# A nanobody at a histidine loop of a PEGA domain-containing protein

A histidine sits in a short loop between two strands of the target, a PEGA domain-containing protein from Rhodocyclales. It is the only histidine at the site considered here, and its neighbor is a glycine, which leaves the adjacent backbone exposed. Nearby lie a few nonpolar side chains and an acidic loop.

Target sequence: MLSLAGAPGSAAHAAPSRAFPEDARKTTMTFASAGTVLVDDEPASLSPGAQIRNTYNRIVLPSHIRGEYKVRVKFDKHGQIHRVWILTPEEAAIPDPKR

Starting nanobody: EVQLVESGGGLVQPGGSLRLSCAASGTTFSLFIMGWFRQAPGQEREFVALIKGRSGTTDYSDSAKGRFTISRDNAKNTVYLQMNSLKPEDTGVYFCAAGYMGADGTDPENVVYWGQGTQVTVSS

Computed backbone of the complex, before any changes:
């Protein structure tokens, strides 16, 4: 018997299992007001062509996101954030590849 | 592209001091974790010190703690390593390193840009 319909168990795993580039590192990002972003609590910048994908793998605008998230991230050669994947709890539990 | 150029190496007697500098070009310097690694002949590069961008948070290897101080000047795009109480075991080539935020900056495999290195020799 399920105590609560729609309880944990995340009925909305809409995206199939997705692959991440090997250079997409797991970290924590914070999205704050005025377009401010942090990576591991350090101020960072989005690249002009940055894309952020939510747990459904859909692109979302940075201005529509607030709070702290486990992500995988790719940086560009200038140190700017270029690709972001907001992770499901299952994805966040997967360790980074050993180097 | 980021280019890192080290300077300040040289020959010094045990107990002496040196200050290394690393000038960075072609980058938004404050977006990187900056650090120093060193390599003695026949050894792998080992972590010495790092400093994070805006927070200025630092970390040091056990051998560097208490003797070395890392600092950065974001306006000049320069990172420094003040090395005091130098020992012969500190001899090696010192490399400036830049890594992305969120990575373990103590791991040389996470370094994105390396300098060419500057030689430090501690010898009587």
């Amino acid at each position: 018997m399920l105590s609560l319909a729609g309880a944990p168990g995340s009925a909305a795993h809409a995206a199939p299992s997705r692959a991440f580039p090997e250079d997409a590192r797991k970290t924590t990002m914070t999205f704050a007001s005025a377009g401010t972003v942090l990576v591991d609590d350090e101020p960072a910048s989005l690249s002009p062509g940055a894309q952020i994908r939510n747990t459904y793998n859909r692109i979302v605008l940075p201005s529509h996101i607030r709070g702290e998230y486990k992500v995988r991230v790719k940086f560009d050669k200038h140190g700017q954030i270029h690709r972001v994947w907001i992770l499901t709890p299952e994805e966040a539990a997967i360790p980074d590849p050993k180097r | 592209e980021v280019q890192l150029v080290e300077s300040g190496g040289g020959l010094v007697q045990p107990g002496g001091s040196l200050r290394l500098s690393c000038a960075a070009s072609g980058t938004t310097f404050s977006l990187f974790i900056m650090g120093w690694f060193r390599q003695a002949p026949g050894q792998e590069r080992e972590f010495v010190a790092l400093i994070k961008g805006r927070s200025g948070t630092t970390d040091y290897s056990d051998s560097a703690k208490g003797r070395f101080t890392i600092s950065r000047d974001n306006a000049k795009n320069t990172v420094y390593l003040q090395m005091n109480s130098l020992k012969p075991e500190d001899t090696g080539v010192y490399f400036c390193a830049a890594g992305y935020m969120g990575a373990d900056g103590t791991d040389p495999e996470n370094v994105v840009y390396w300098g060419q290195g500057t030689q430090v020799t501690v010898s009587s």

All complexes described are computer models, and the binding outcomes are predicted from them, not measured. Residues are numbered sequentially along each chain, without an antibody numbering scheme. Each variant is made from and compared with the working design, the best one up to that point.

## G102S

Binder G102, in CDR3, grazes target K26, T27, V39 and D40. Replacing it with serine is computed to be strongly unfavorable. The variant has no reliable binding pose, so new contacts cannot be assigned. The loop may pass too close to the target for a side chain, or need a backbone conformation that only glycine adopts easily.

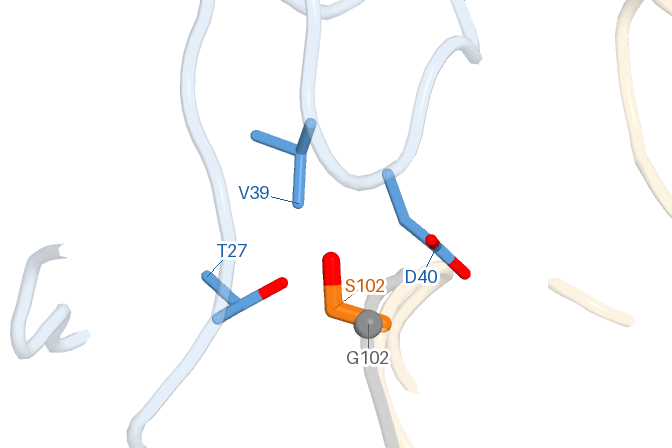
G102S overlaid on the earlier pose, with the old residue in gray, the new side chain in orange and target T27, V39 and D40 in blue. These views use one predicted model apiece and draw its polar contacts as dashes; the text counts only contacts that most of the models share.

## G102R

The same glycine, lying lightly against target D40 and its neighbors, becomes arginine. This too is computed to be highly unfavorable, and no dependable complex emerges. Arginine could in principle pair with aspartate, but a shared result for small and large side chains suggests that space or loop shape matters more than charge here.

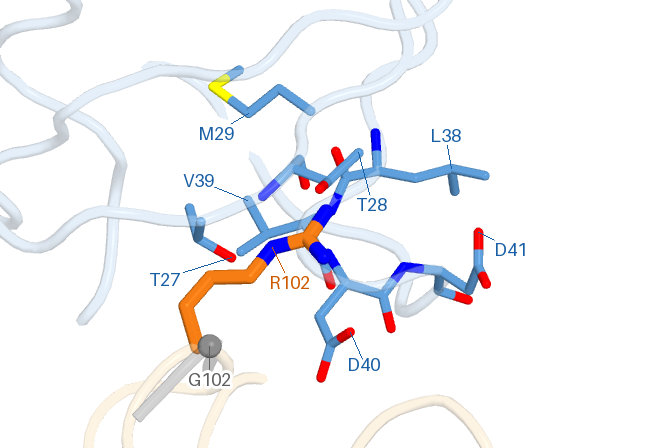
G102R overlaid on the earlier pose, beside target T27, T28, M29 and L38 through D41.

## S55D and M101L

Binder S55, in CDR2, makes two hydrogen bonds with target E42, one involving backbone, while binder M101 in CDR3 rests against target V39 and E42. Substituting aspartate and leucine, respectively, is computed to be very unfavorable. The binder's placement becomes uncertain. Repulsion between the new aspartate and the target glutamate is plausible, although this variant cannot separate the two substitutions.

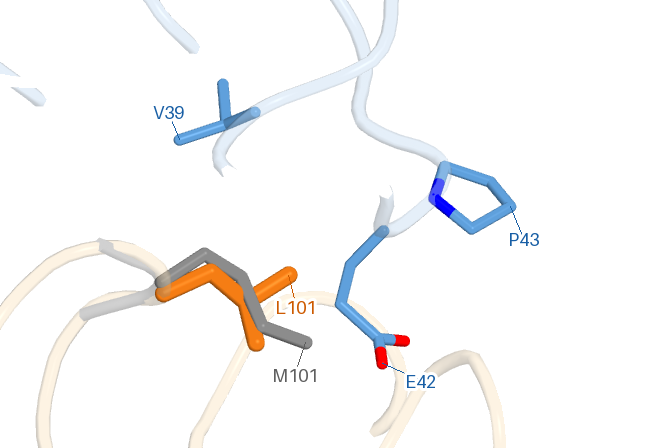
M101L overlaid on the earlier pose, with target V39, E42 and P43.

## L31I and R54Y

Isoleucine replaces binder L31, a CDR1 residue lying on target S45 and G79, and tyrosine replaces binder R54, a CDR2 residue against target P43. Together they are computed to be strongly unfavorable, leaving no trustworthy contacts to inspect. Isoleucine branches closer to the backbone than leucine, and tyrosine is more rigid than arginine, so either may fit poorly.

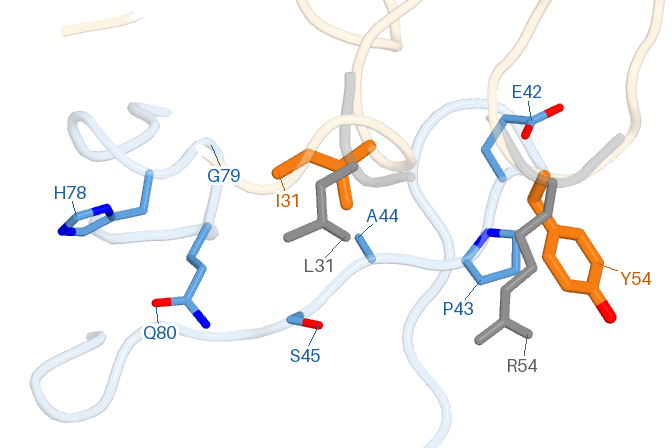
L31I and R54Y with target E42 through S45 and H78 through Q80.

## F32N and R54N

Binder F32, in CDR1, covers target H78 and G79, the histidine and its neighboring glycine, and binder R54 leans on target P43. Changing both to asparagine is computed to be unfavorable by a wide margin. The model finds no convincing pose, perhaps because a short polar amide offers little packing surface to either a histidine or a proline ring.

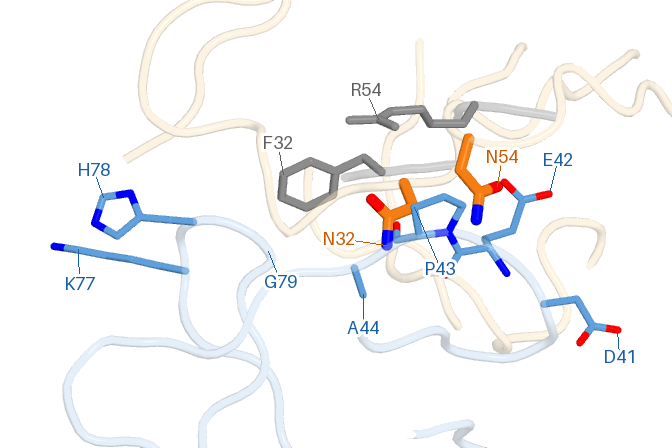
F32N and R54N overlaid on the earlier pose, near target D41 through A44 and K77 through G79.

## R54Y and M101W

Aromatic side chains replace binder R54, which meets target P43, and binder M101, which meets target V39 and E42. The computed effect is strongly unfavorable, and the interface is left undefined. Tryptophan may be too bulky for the space that flexible methionine occupies, but the tyrosine could equally be responsible.

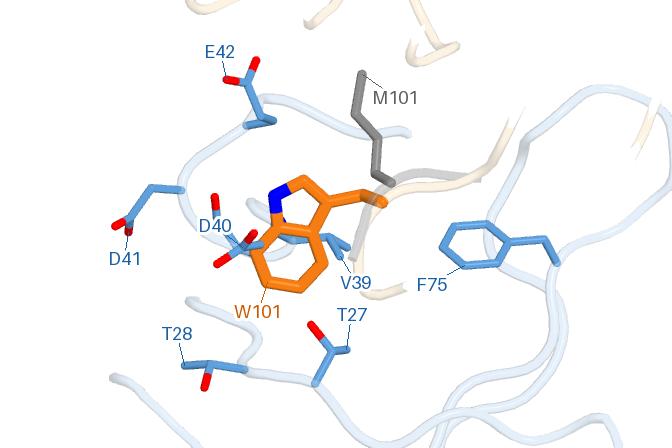
M101W overlaid on the earlier pose, among target residues including T27, V39, E42 and F75.

## G53I

Binder G53, in CDR2, has no persistent contact with the target. Isoleucine at this position is computed to be highly unfavorable, with no well-defined complex. Lost contacts cannot explain the result. A branched side chain may instead distort the turn that presents binder K52, R54 and S55 to the acidic loop.

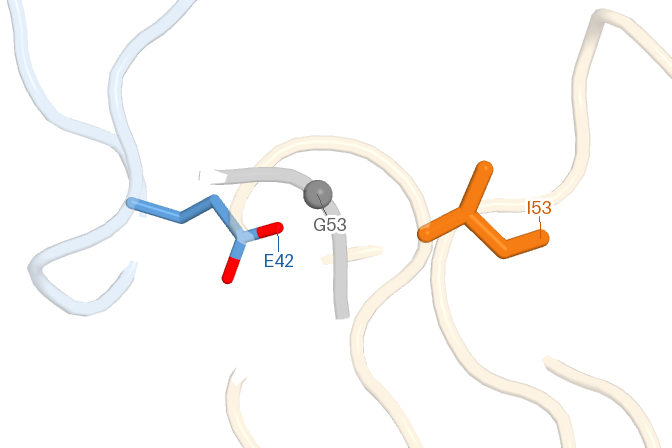
G53I shown with target E42.

## T28V and G53R

Binder T28, which brushes target H78 from CDR1, becomes valine, and the noncontacting binder G53 becomes arginine. The pair is computed to be very unfavorable and yields no reliable pose. Loss of the glycine is a reasonable suspect given G53I, though removing the threonine hydroxyl may also contribute.

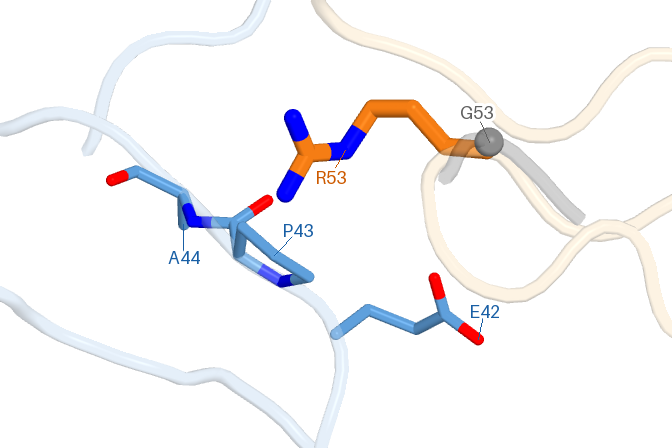
G53R overlaid on the earlier pose, beside target E42, P43 and A44.

## Y100L

In CDR3, binder Y100 lies against target F75 and G79 and hydrogen bonds to the backbone of target D76. Its replacement by leucine is computed to be strongly unfavorable, and the binder can no longer be placed with confidence. Leucine is hydrophobic but has neither a flat ring nor a hydroxyl, so it probably sacrifices both fit and a polar anchor.

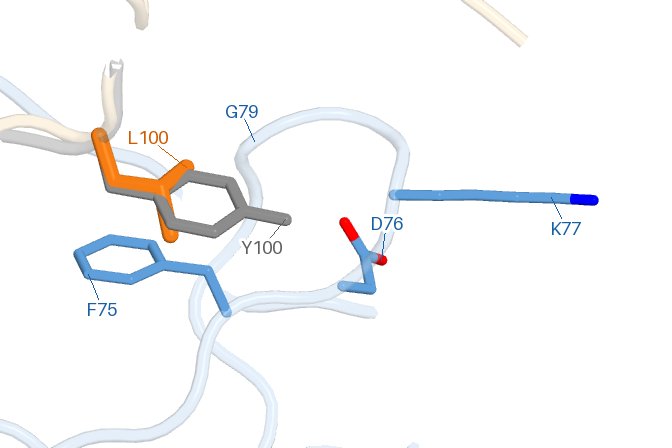
Y100L overlaid on the earlier pose, with target F75, D76, K77 and G79.

## L31W and N110Q

The working design is still the starting nanobody. Its L31, against target S45 and G79, becomes tryptophan, and its N110, a CDR3 residue hydrogen bonded to target R25, becomes glutamine. This combination is computed to be favorable, and both substitutions enter the working design.

Binder W31 keeps the leucine's contacts and reaches target A44, while binder Q110 retains the hydrogen bond and also lies against target R25. Elsewhere, binder T27 gains a hydrogen bond to target H78, and binder K52 a salt bridge to target E42. The backbone hydrogen bond between binder S55 and target E42 disappears, as does the contact of binder E109 with target R99. Broader coverage by the indole ring is a likely benefit, but neither substitution is tested alone.

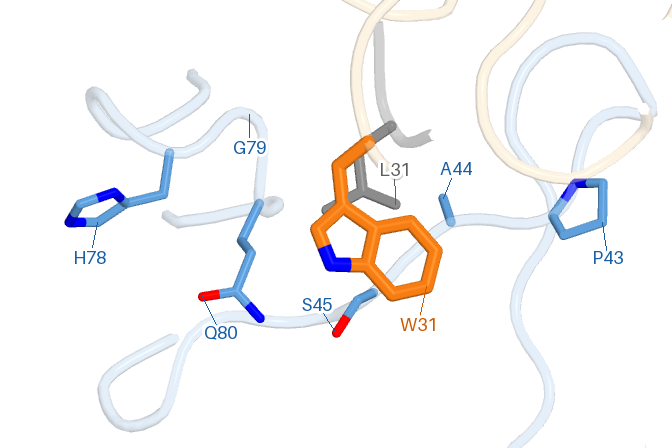
L31W with target P43, A44, S45, H78, G79 and Q80.

## F32L and D104A

Leucine takes the place of binder F32 over target H78 and G79, and alanine replaces binder D104, a CDR3 residue with no lasting target contact. The result is computed to be highly unfavorable, without a credible pose. The histidine loop may need a broad aromatic face, or the aspartate may help shape CDR3 from within.

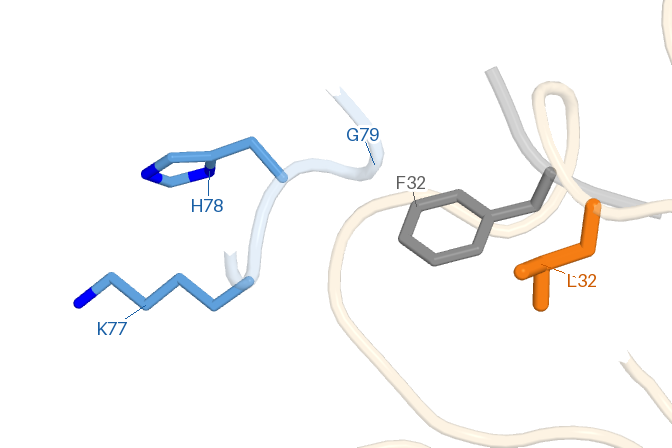
F32L beside target K77, H78 and G79.

## K52Y

In the working design, binder K52 lies along target E42 and forms a salt bridge with it. Tyrosine here is computed to be strongly unfavorable. No new contacts can be trusted, but the substitution removes a positive charge beside an acidic loop and puts a rigid ring where a slender chain fits. Either effect could be costly.

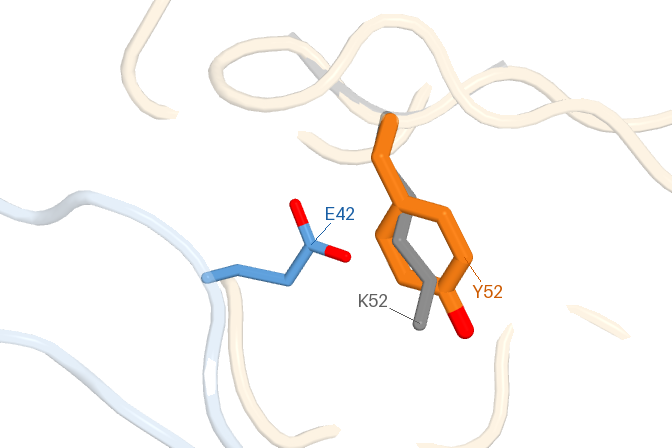
K52Y overlaid on the earlier pose, next to target E42.

## T27F and Q110N

Binder T27, in CDR1, touches and hydrogen bonds to target H78, and binder Q110 does the same with target R25. The first becomes phenylalanine and the second returns to asparagine. These substitutions are computed to be very unfavorable, and the pose is unresolved. Phenylalanine lacks the threonine hydroxyl and may crowd the histidine. It seems the likelier cause, since asparagine already bonds to target R25 in the starting complex.

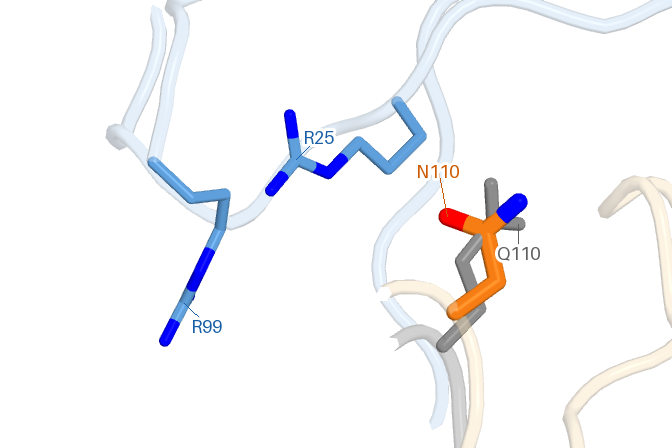
Q110N with target R25 and R99.

## G26P and Y100L

Proline replaces binder G26, which skims target H78 from CDR1, and leucine again replaces binder Y100 at target F75, D76 and G79. The variant is computed to be unfavorable by a large margin and has no dependable pose. Y100L has a similar effect alone in the starting design, so little can be inferred about the proline.

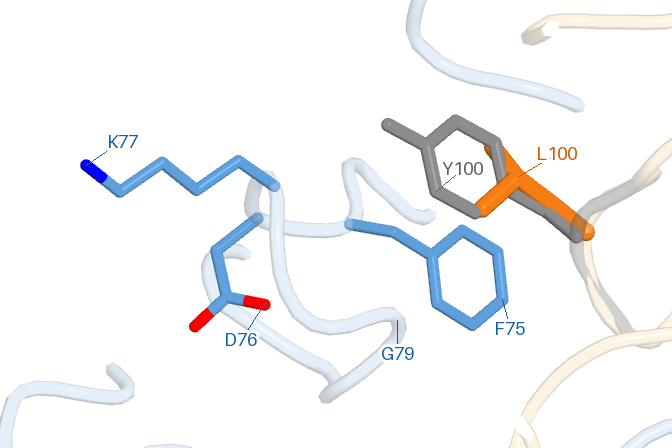
Y100L near target F75, D76, K77 and G79.

## D104Y and Q110Y

Tyrosines replace binder D104, which holds no stable contact with the target, and binder Q110, the partner of target R25. The computed outcome is strongly unfavorable, with the binder's position uncertain. A large ring may be unable to reproduce the amide's hydrogen bond geometry. Both variants that remove D104 also fare poorly, though neither isolates it.

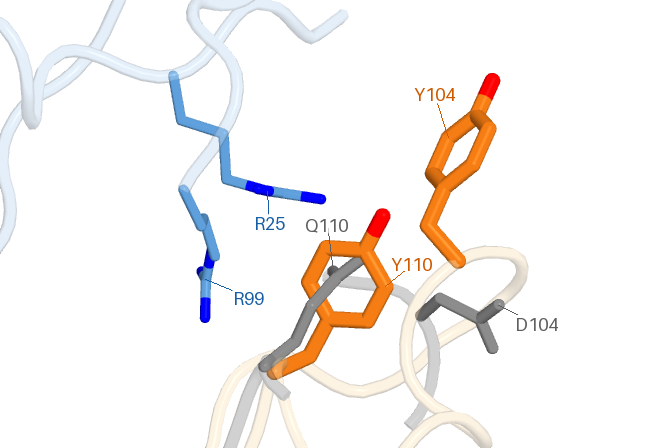
D104Y and Q110Y overlaid on the earlier pose, with target R25 and R99.

## F32H and Y113G

Binder F32, on target H78 and G79, becomes histidine. Binder Y113, which hydrogen bonds from CDR3 to the backbone of target K77, becomes glycine. The two are computed to be highly unfavorable and give no convincing complex. A smaller, more polar ring and a deleted side chain may each loosen the predicted hold on the histidine loop.

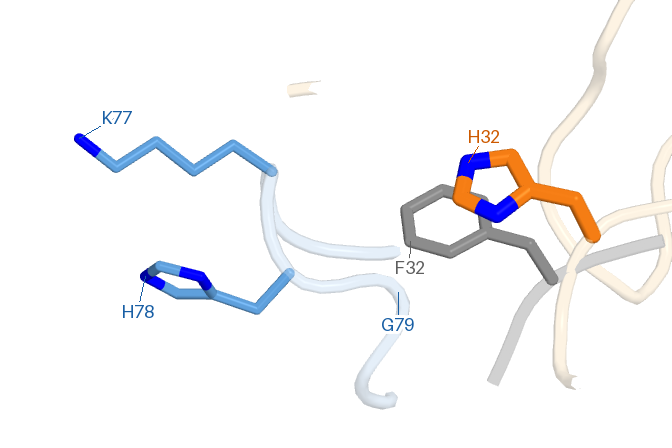
F32H shown with target K77, H78 and G79.

## R54I and Q110N

Binder R54, resting on target P43, becomes isoleucine, while binder Q110, touching and hydrogen bonded to target R25, returns to asparagine. The pair is computed to be favorable, and the working design takes both.

Binder I54 keeps the proline contact, whereas binder N110 has no consistent target partner in this model. No added contact explains the gain. A compact hydrocarbon may suit the proline ring better than a flexible, charged arginine does, but the credit cannot be divided. Because Q110N is tolerated here, T27F becomes the stronger suspect in the earlier pairing.

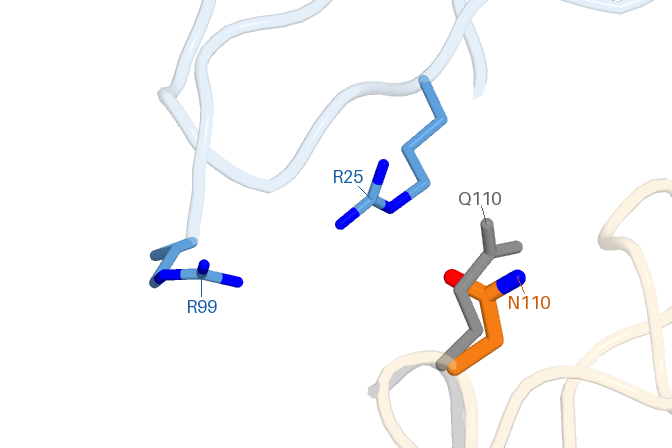
Q110N beside target R25 and R99.

## M101L

Binder M101, against target V39 and E42, becomes leucine with no accompanying substitution. This is computed to be favorable and is carried forward.

Binder L101 preserves both contacts and adds target A44 and F75, although binder K52 loses its salt bridge to target E42. The branched side chain probably fills this largely nonpolar patch more snugly than methionine. The result also points to S55D as the liability in the earlier pairing with M101L, with the caution that the surrounding design has since changed.

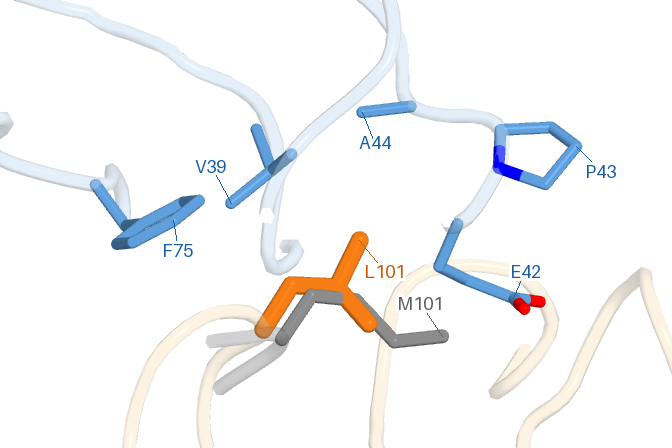
M101L among target V39, E42, P43, A44 and F75.

## L31W, R54I and M101L together

The best design overall is: EVQLVESGGGLVQPGGSLRLSCAASGTTFSWFIMGWFRQAPGQEREFVALIKGISGTTDYSDSAKGRFTISRDNAKNTVYLQMNSLKPEDTGVYFCAAGYLGADGTDPENVVYWGQGTQVTVSS

It differs from the start by L31W, R54I and M101L, position 110 having returned to asparagine. It is computed to be far more favorable than the starting nanobody, and its interface is predicted with confidence. In this model, binder W31 also reaches target Q80, and binder I54 and S55 both make backbone hydrogen bonds with target E42. Binder N110 again bonds to target R25, a contact that varies between models.

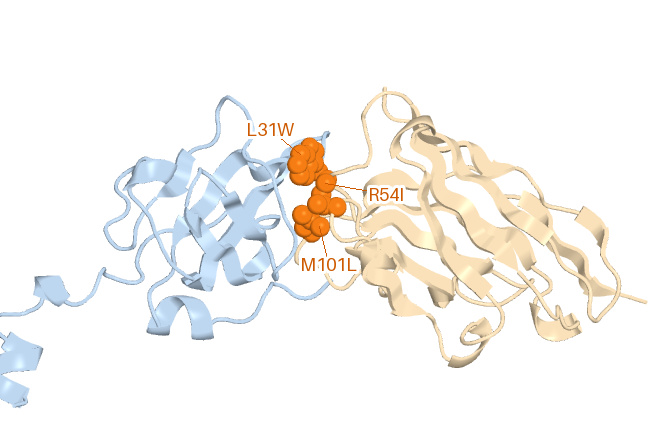
The whole complex, with the target in pale blue, the binder in pale orange and the side chains that differ from the start as orange spheres.

## What this target wants from a binder

Around target H78 and G79, the predictions favor broad aromatic faces edged with hydrogen bonds. Binder W31, F32 and Y100 all cover the exposed glycine, while binder T27 bonds to the histidine and binder Y100 and Y113 bond to the target backbone. The evidence is most direct for tyrosine at 100, since the other positions change only in pairs.

Along target V39 through A44, the predictions favor medium-sized aliphatic side chains with polar neighbors. On the binder, these are leucine at 101, probably isoleucine at 54 against the proline, and lysine at 52 and serine at 55 beside target E42. The lysine's salt bridge appears dispensable, so its shape or overall charge may matter more. Either asparagine or glutamine at binder position 110 can meet target R25.

The predictions argue against replacing binder G53 or G102, however little they touch the target, and against tyrosine at 52 or leucine at 100. Paired substitutions more tentatively warn against an acid at 55, large rings at 27, 54, 101 or 110, smaller side chains at 32 or 113, and the loss of binder D104.